Editing an antibody Fv against a Bacteroides WxcM-like protein

Target sequence: MIENDVVIGNNVTVKCGVQIWDGIELEDGVMVGANTTFTNDMYPRSKNREWKLLKTKVCKGASIGAGTTILPGLVIGENAMIGAGSVVTKSVPAGEIWVGNPAKFLRKIDEQ

Starting Fv, numbered sequentially along each chain: VH: EVQLVESGGGLVQPGGSLRLSCAASGFTLSDYAIHWVRQAPGKGLEWVASIMLELRMTYYADSVKGRFTISADTSKNTAYLQMNSLRAEDTAVYYCARNKTPALKYPFTPIAYWGQGTLVTVSS VL: DIQMTQSPSSLSASVGDRVTITCRASQSIRYSLAWYQQKPGKAPKLLIYSADDLESGVPSRFSGSRSGTDFTLTISSLQPEDFATYYCQQNYNSLYTFGQGTKVEIK

Predicted complex (target, then binder):
Amino acid sequence: MIENDVVIGNNVTVKCGVQIWDGIELEDGVMVGANTTFTNDMYPRSKNREWKLLKTKVCKGASIGAGTTILPGLVIGENAMIGAGSVVTKSVPAGEIWVGNPAKFLRKIDEQ
Amino acid sequence: EVQLVESGGGLVQPGGSLRLSCAASGFTLSDYAIHWVRQAPGKGLEWVASIMLELRMTYYADSVKGRFTISADTSKNTAYLQMNSLRAEDTAVYYCARNKTPALKYPFTPIAYWGQGTLVTVSS
Amino acid sequence: DIQMTQSPSSLSASVGDRVTITCRASQSIRYSLAWYQQKPGKAPKLLIYSADDLESGVPSRFSGSRSGTDFTLTISSLQPEDFATYYCQQNYNSLYTFGQGTKVEIK
């Protein structure tokens, strides 16, 4: 399901069971694995007065493993990779691989 | 007492190069998005480039891609704009600017703090 | 590529007038719209962020509103210090596009 204010780039793959809320942007070449959840904390009554600043961006070439949970207002950097089943609680720098719950840095893409 | 102080402007011939500096004080430069915004004489504001150092992200306006490079030196708390292959249409006051909130908290927030600007004149 | 179309390009007004400036985005930018004031020889100053939130220290005669992709800056009662150029700017994506500006001049 994709809402009205979603911006999706070219060659984006969104697998089954993914819901894309307002304020989510998926750039070119992004892959979103099945059953990934973009959580949404856009409650005016939640005492978070900064809710209008919550925008999630998945940058060019990033990939998100199946069953991942992504908290609102985060950036997944260019070519970053998120391991399946992760819970992403902080923005992920470009070119890094993050895994786990909470997701943490594992390595840079060009490292072993 | 957030402050941004630009320097390095001046007169340069077409095809030449300049490096602008933006000395930051009152905050840690690497925590925020830093922008360069220019204004040609008598014209409006034009966003030029941004750096989000902790996220390893840089962005450029199409008019300067391949010619300008934004960078930062965290040890000096200073951002830079390297301008190469300068053209007459690059003549402007160049402002350094910072976002309202830290980049890792809210990466796409408005510009809230501005320097005083430094003039770059590109003419024969 | 997000275009910000600002109108009018200039206007003349008297002290005490209600002034309205509009800005249209070429696509949805949600609430990611800021308004700036710039006086000659000075850096811009943030007035409104998130479409309708007043920046600290800005007089309450300034307000912002959103209707879809149309954004409005209103000055309820123009003061002598408000004669300036006003810019809208999107901060929805990484490209931070400005409108072309609106010069508010004394009549």

All structures and outcomes here are model predictions, not experimental results.

Round 1. Problem: Claim: heavy-chain Y106F+F108H is a better predicted binder than the template (the best design so far, initially the starting Fv). Agree or disagree?

Solution: Disagree; it fares worse. In CDR-H3, Y106 hydrogen-bonds to target E50 and lies against L53 and L54, while F108 touches target K57 and V75. The variant cannot be placed reliably, so losing the hydroxyl, adding a polar ring, or both may be responsible.

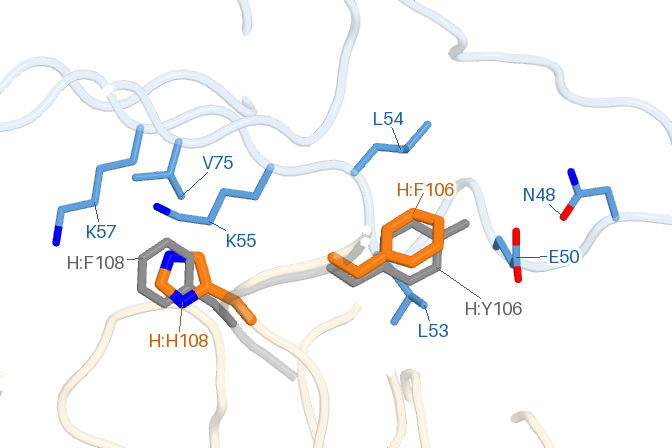
Heavy-chain Y106F+F108H near target E50, L53 and V75, with old side chains gray, new ones orange and target residues blue. In every panel, a dashed line is a polar contact in that particular model; only those that persist from model to model count as bonds in the text.

Round 2. Problem: Does heavy-chain R56K+F108L favour predicted binding or disfavour it?

Solution: Disfavours it. R56, in CDR-H2, forms a salt bridge with target E96. Lysine keeps the charge and leucine stays nonpolar, yet no dependable pose emerges. Both rejected pairs remove heavy-chain F108, suggesting without proving that its ring matters.

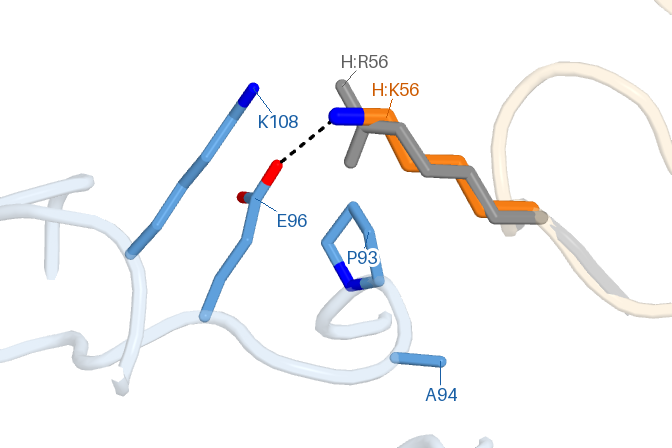
Heavy-chain R56K near target E96 and K108.

Round 3. Problem: True or false: light-chain S28Y would boost predicted affinity.

Solution: True, it goes up. In CDR-L1, tyrosine keeps serine's contact with target D5 and adds a hydrogen bond to D22, so longer reach probably helps. Heavy-chain L55 also gains contact with target V75. This becomes the template.

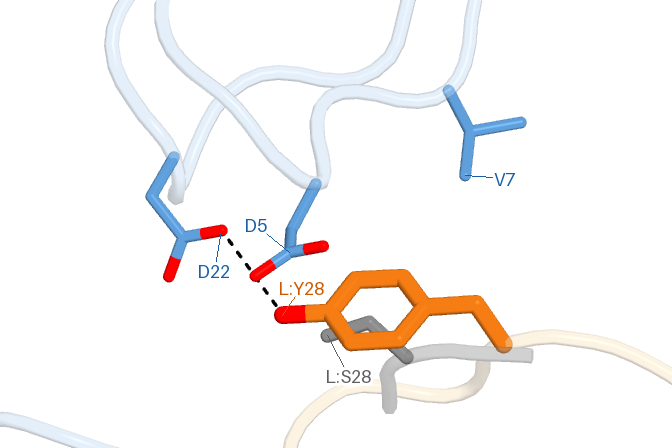
Light-chain S28Y near target D5, V7 and D22.

Round 4. Problem: Is light-chain Y31W+N91F a better predicted binder than the template?

Solution: Yes, it is better. Tryptophan rests on target W51 and K52, as tyrosine did. In CDR-L3, F91 meets target L53, where asparagine had no lasting contact, and heavy-chain F108 now touches target K55. Greater nonpolar burial plausibly helps, though neither edit is isolated. Both carry forward.

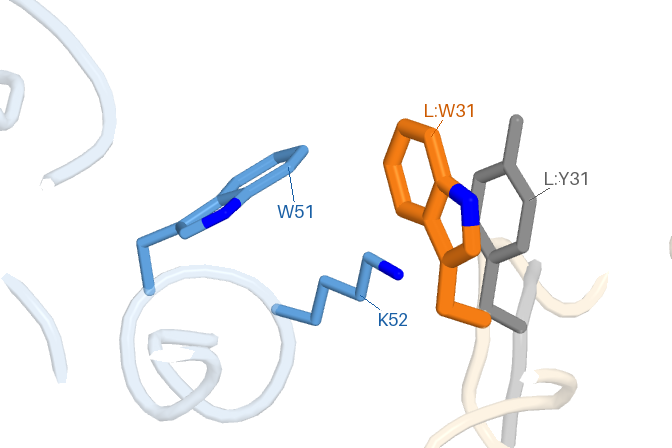
Light-chain Y31W beside target W51 and K52.

Round 5. Problem: Does light-chain Y28L+S94A help or hinder predicted binding?

Solution: It hinders it greatly. In the template, Y28 hydrogen-bonds to target D22, and S94, in CDR-L3, to target K57. Neither replacement side chain can do so, which may explain why the model finds no convincing pose.

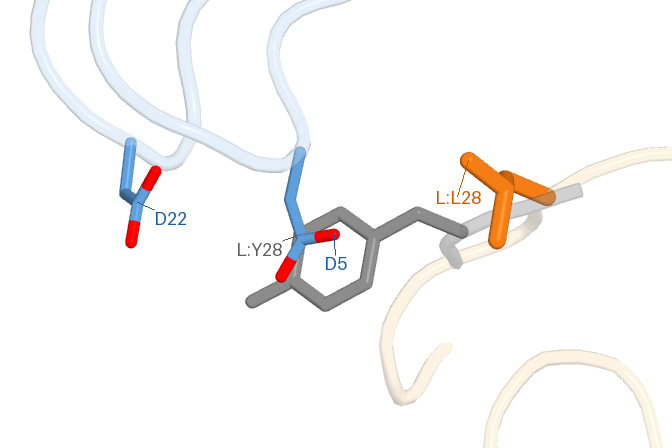
Light-chain Y28L near target D5 and D22.

Round 6. Problem: True or false: heavy-chain R56N would raise predicted affinity.

Solution: False; it stays about level, and the template stands. Asparagine gives up the salt bridge and only grazes target P93, A94 and E96. Arginine also sits near the positive target K108, so perhaps lost attraction and relieved repulsion cancel.

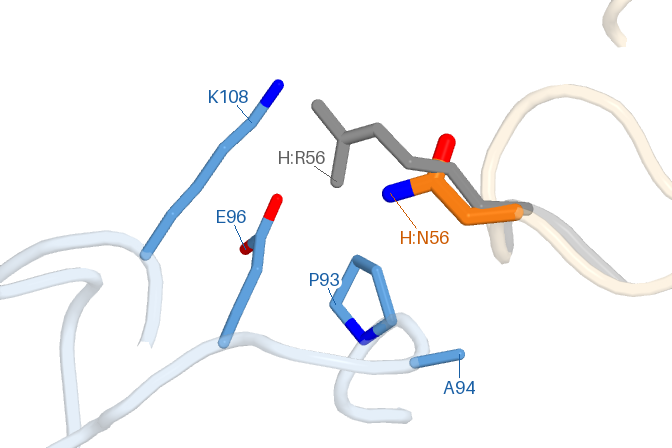
Heavy-chain R56N near target P93, A94, E96 and K108.

Round 7. Problem: Claim: light-chain R30K+D53Y improves on the template's predicted binding. Agree or disagree?

Solution: Disagree; it is worse. Lysine hydrogen-bonds to the backbone of target L53, where arginine reached L54. In CDR-L2, tyrosine trades aspartate's salt bridges with target R49 and K52 for backbone hydrogen bonds to R49 and E50. The pose moves, and heavy-chain Y106 and F108 lose packing, which new contacts with target W51 and A94 apparently cannot offset.

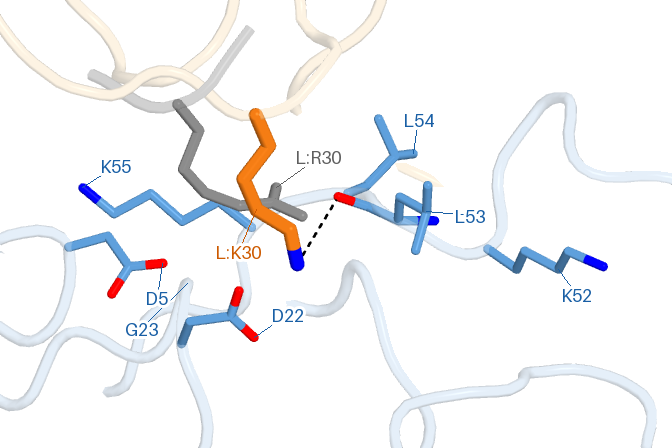
Light-chain R30K near target G23, L53 and L54.

Round 8. Problem: Does heavy-chain L55M+K105T favour or disfavour binding in the model?

Solution: Neither, it seems, so neither edit is kept. In CDR-H2, methionine retains leucine's contacts with target V75, S91 and the A94 backbone, adding V92 and P93. Lysine and threonine alike only brush target G73. Heavy-chain Y106 loses contact with target L53, possibly cancelling any gain.

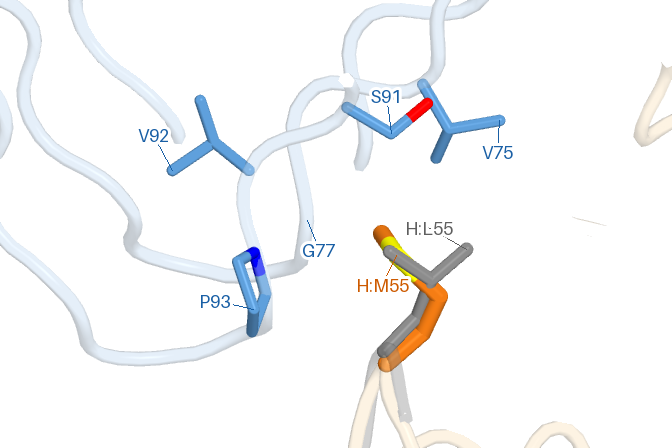
Heavy-chain L55M near target V75, S91, V92 and P93.

Round 9. Problem: True or false: light-chain W31N would strengthen predicted binding.

Solution: False; it drops sharply, with no trustworthy pose. Tryptophan, like the original tyrosine, offers target W51 and K52 a broad aromatic face, which small, polar asparagine presumably cannot replace.

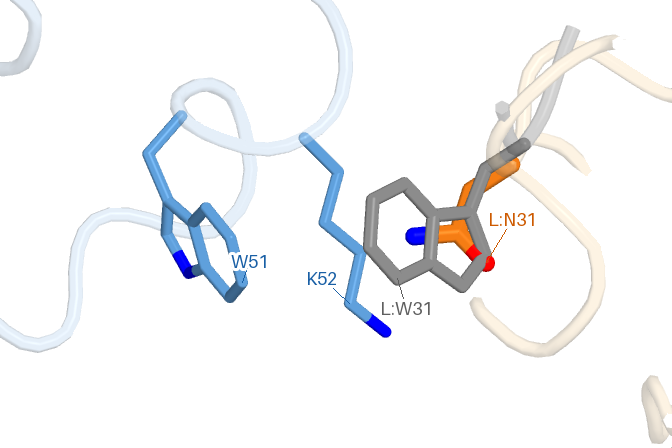
Light-chain W31N beside target W51 and K52.

Round 10. Problem: Is light-chain Y28T+S50R expected to outbind the template?

Solution: No, it does worse. Threonine hydrogen-bonds to target D5 but misses D22. In CDR-L2, arginine keeps serine's contact with target K52 and adds R49 and L53, while heavy-chain T109 loses target L53. Either shorter reach at light-chain 28 or crowded positive charges could be the cost.

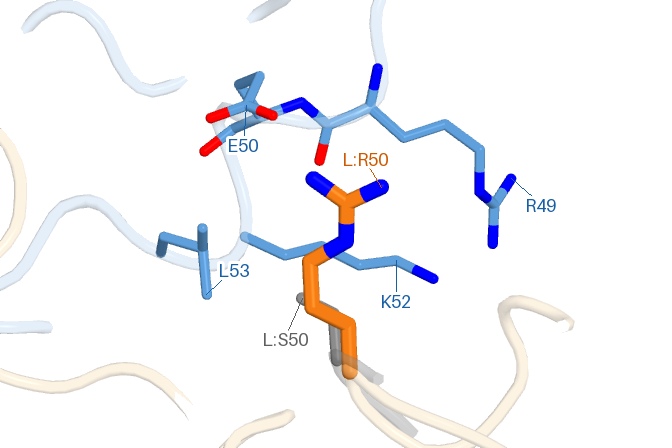
Light-chain S50R near target R49, K52 and L53.

Round 11. Problem: Does heavy-chain Y59G favour predicted binding or disfavour it?

Solution: Neither, apparently, and the template stays. This CDR-H2 tyrosine only skims target C59 and E78, and glycine makes no regular contact. There was probably little to lose.

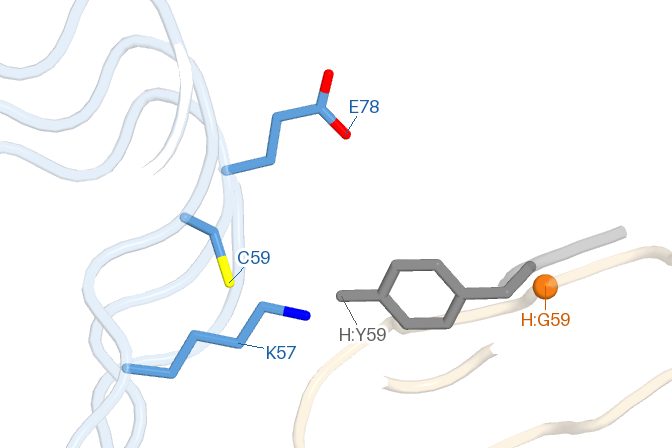
Heavy-chain Y59G near target C59 and E78.

Round 12. Problem: True or false: heavy-chain L55K would increase computed affinity.

Solution: False; it falls steeply, and the pose becomes uncertain. Leucine sits against target V75 and S91. Since similarly long methionine is tolerated, lysine's positive charge is the likelier difficulty.

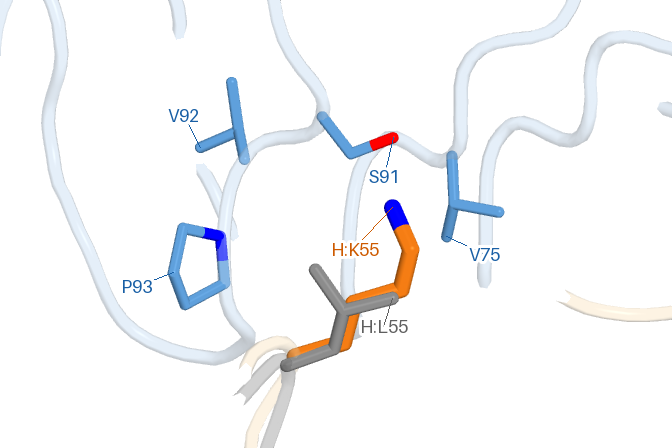
Heavy-chain L55K, laid onto the earlier design's pose, near target V75 and S91.

Round 13. Problem: Claim: heavy-chain K105S is a better predicted binder than the template. Agree or disagree?

Solution: Disagree; it is about equal and is not kept. K105 pairs with target E50 in the starting design, but in this template it scarcely reaches G73, as does serine. The position seems to contribute little in this pose.

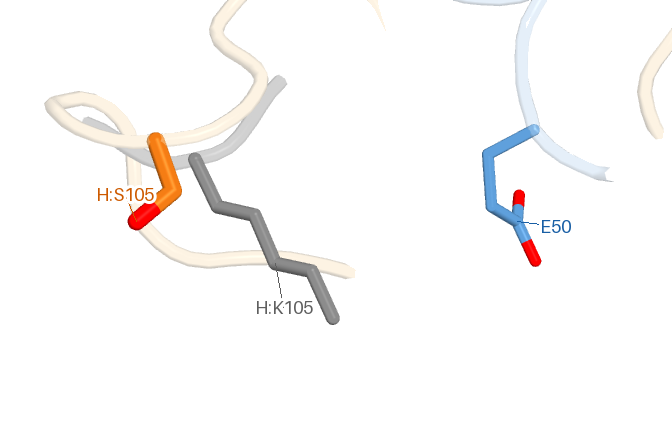
Heavy-chain K105S with target E50.

Round 14. Problem: Does heavy-chain L104E help or hinder modelled binding?

Solution: It helps, giving a new template. In CDR-H3, leucine grazes target S91, and glutamate grazes K90. Charge attraction is possible, but such faint contacts do not really explain the gain.

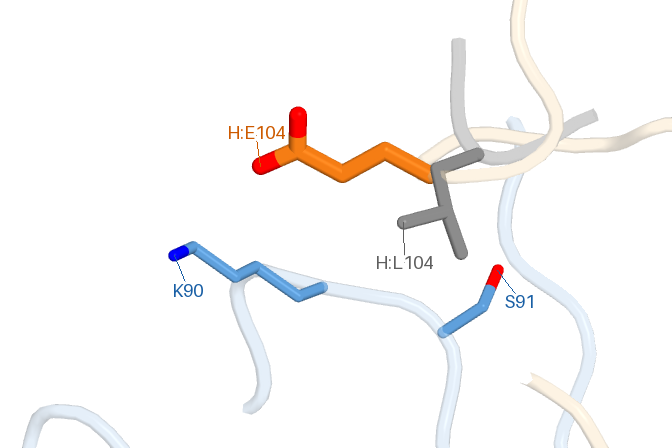
Heavy-chain L104E near target K90 and S91.

Round 15. Problem: True or false: heavy-chain L55E+T101L would boost predicted affinity.

Solution: True, it rises, and both edits carry forward. Glutamate keeps contact with target S91 but loses P93 and the A94 backbone bond. In CDR-H3, leucine lies against target E50, where threonine had no stable contact. The binder resettles: heavy-chain R56 meets target P93, heavy-chain K105 meets target L54, and light-chain Y28 moves its hydrogen bond from target D22 to D5. Neither edit can be credited alone, but heavy-chain 55 evidently need not be nonpolar.

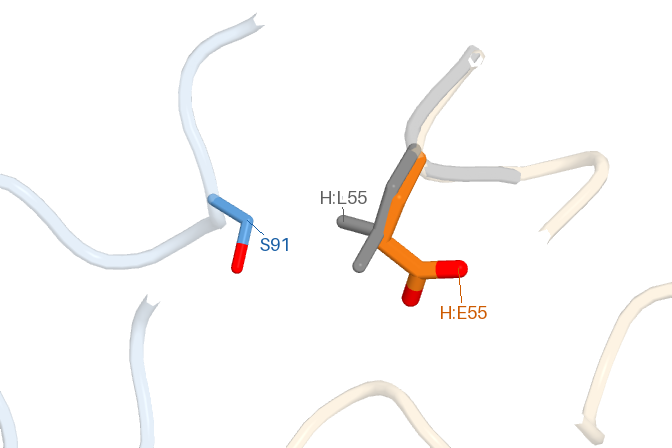
Heavy-chain L55E beside target S91, with the old binder laid onto the new pose.

Round 16. Problem: Is heavy-chain T109S with light-chain S94Q a better predicted binder than the template?

Solution: Yes, and both edits are kept. Glutamine hydrogen-bonds to target K57, which light-chain S94 no longer holds in this template. Heavy-chain S109 gives up threonine's contact with target L53; light-chain Y49 loses it too, while heavy-chain P110 gains it. The restored bond may help, though the edits are not separated.

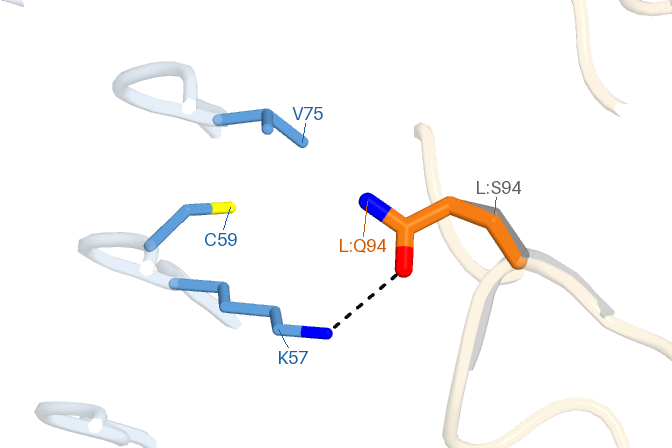
Light-chain S94Q near target K57, C59 and V75.

The best design overall combines heavy-chain L55E+T101L+L104E+T109S with light-chain S28Y+Y31W+N91F+S94Q. It is predicted to bind far better than the start, with a confidently modelled interface.

Final sequence: VH: EVQLVESGGGLVQPGGSLRLSCAASGFTLSDYAIHWVRQAPGKGLEWVASIMLEERMTYYADSVKGRFTISADTSKNTAYLQMNSLRAEDTAVYYCARNKLPAEKYPFSPIAYWGQGTLVTVSS VL: DIQMTQSPSSLSASVGDRVTITCRASQYIRWSLAWYQQKPGKAPKLLIYSADDLESGVPSRFSGSRSGTDFTLTISSLQPEDFATYYCQQFYNQLYTFGQGTKVEIK

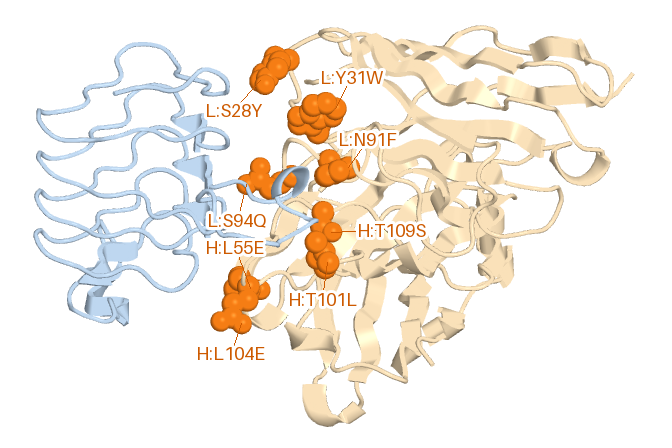
The final complex, target pale blue and binder pale orange, with side chains that differ from the start as orange spheres.

The predictions favour aromatic and nonpolar cover across target E50 to K57 and V75. Heavy-chain L101, Y106 and P110 and light-chain F91 gather around target L53. Heavy-chain M57, P107 and F108 cover target V75, and light-chain position 31 wants a large ring against target K52.

Around this core, they favour matched polar partners. Light-chain D52 and D53 pair with target K52, light-chain Y28 and R30 engage target D5, and light-chain Y92 and Q94 hydrogen-bond to the target's K55 backbone and K57, respectively. Glutamate is preferred to leucine at heavy-chain 104, while heavy-chain 56, 59 and 105 appear tolerant where edited.

The clearest things to avoid are asparagine at light-chain 31 and lysine at heavy-chain 55. On evidence from paired edits only, the predictions also discourage replacing heavy-chain Y106 or F108 or light-chain Y28, R30 or D53, and placing arginine at light-chain 50, beside target R49 and K52.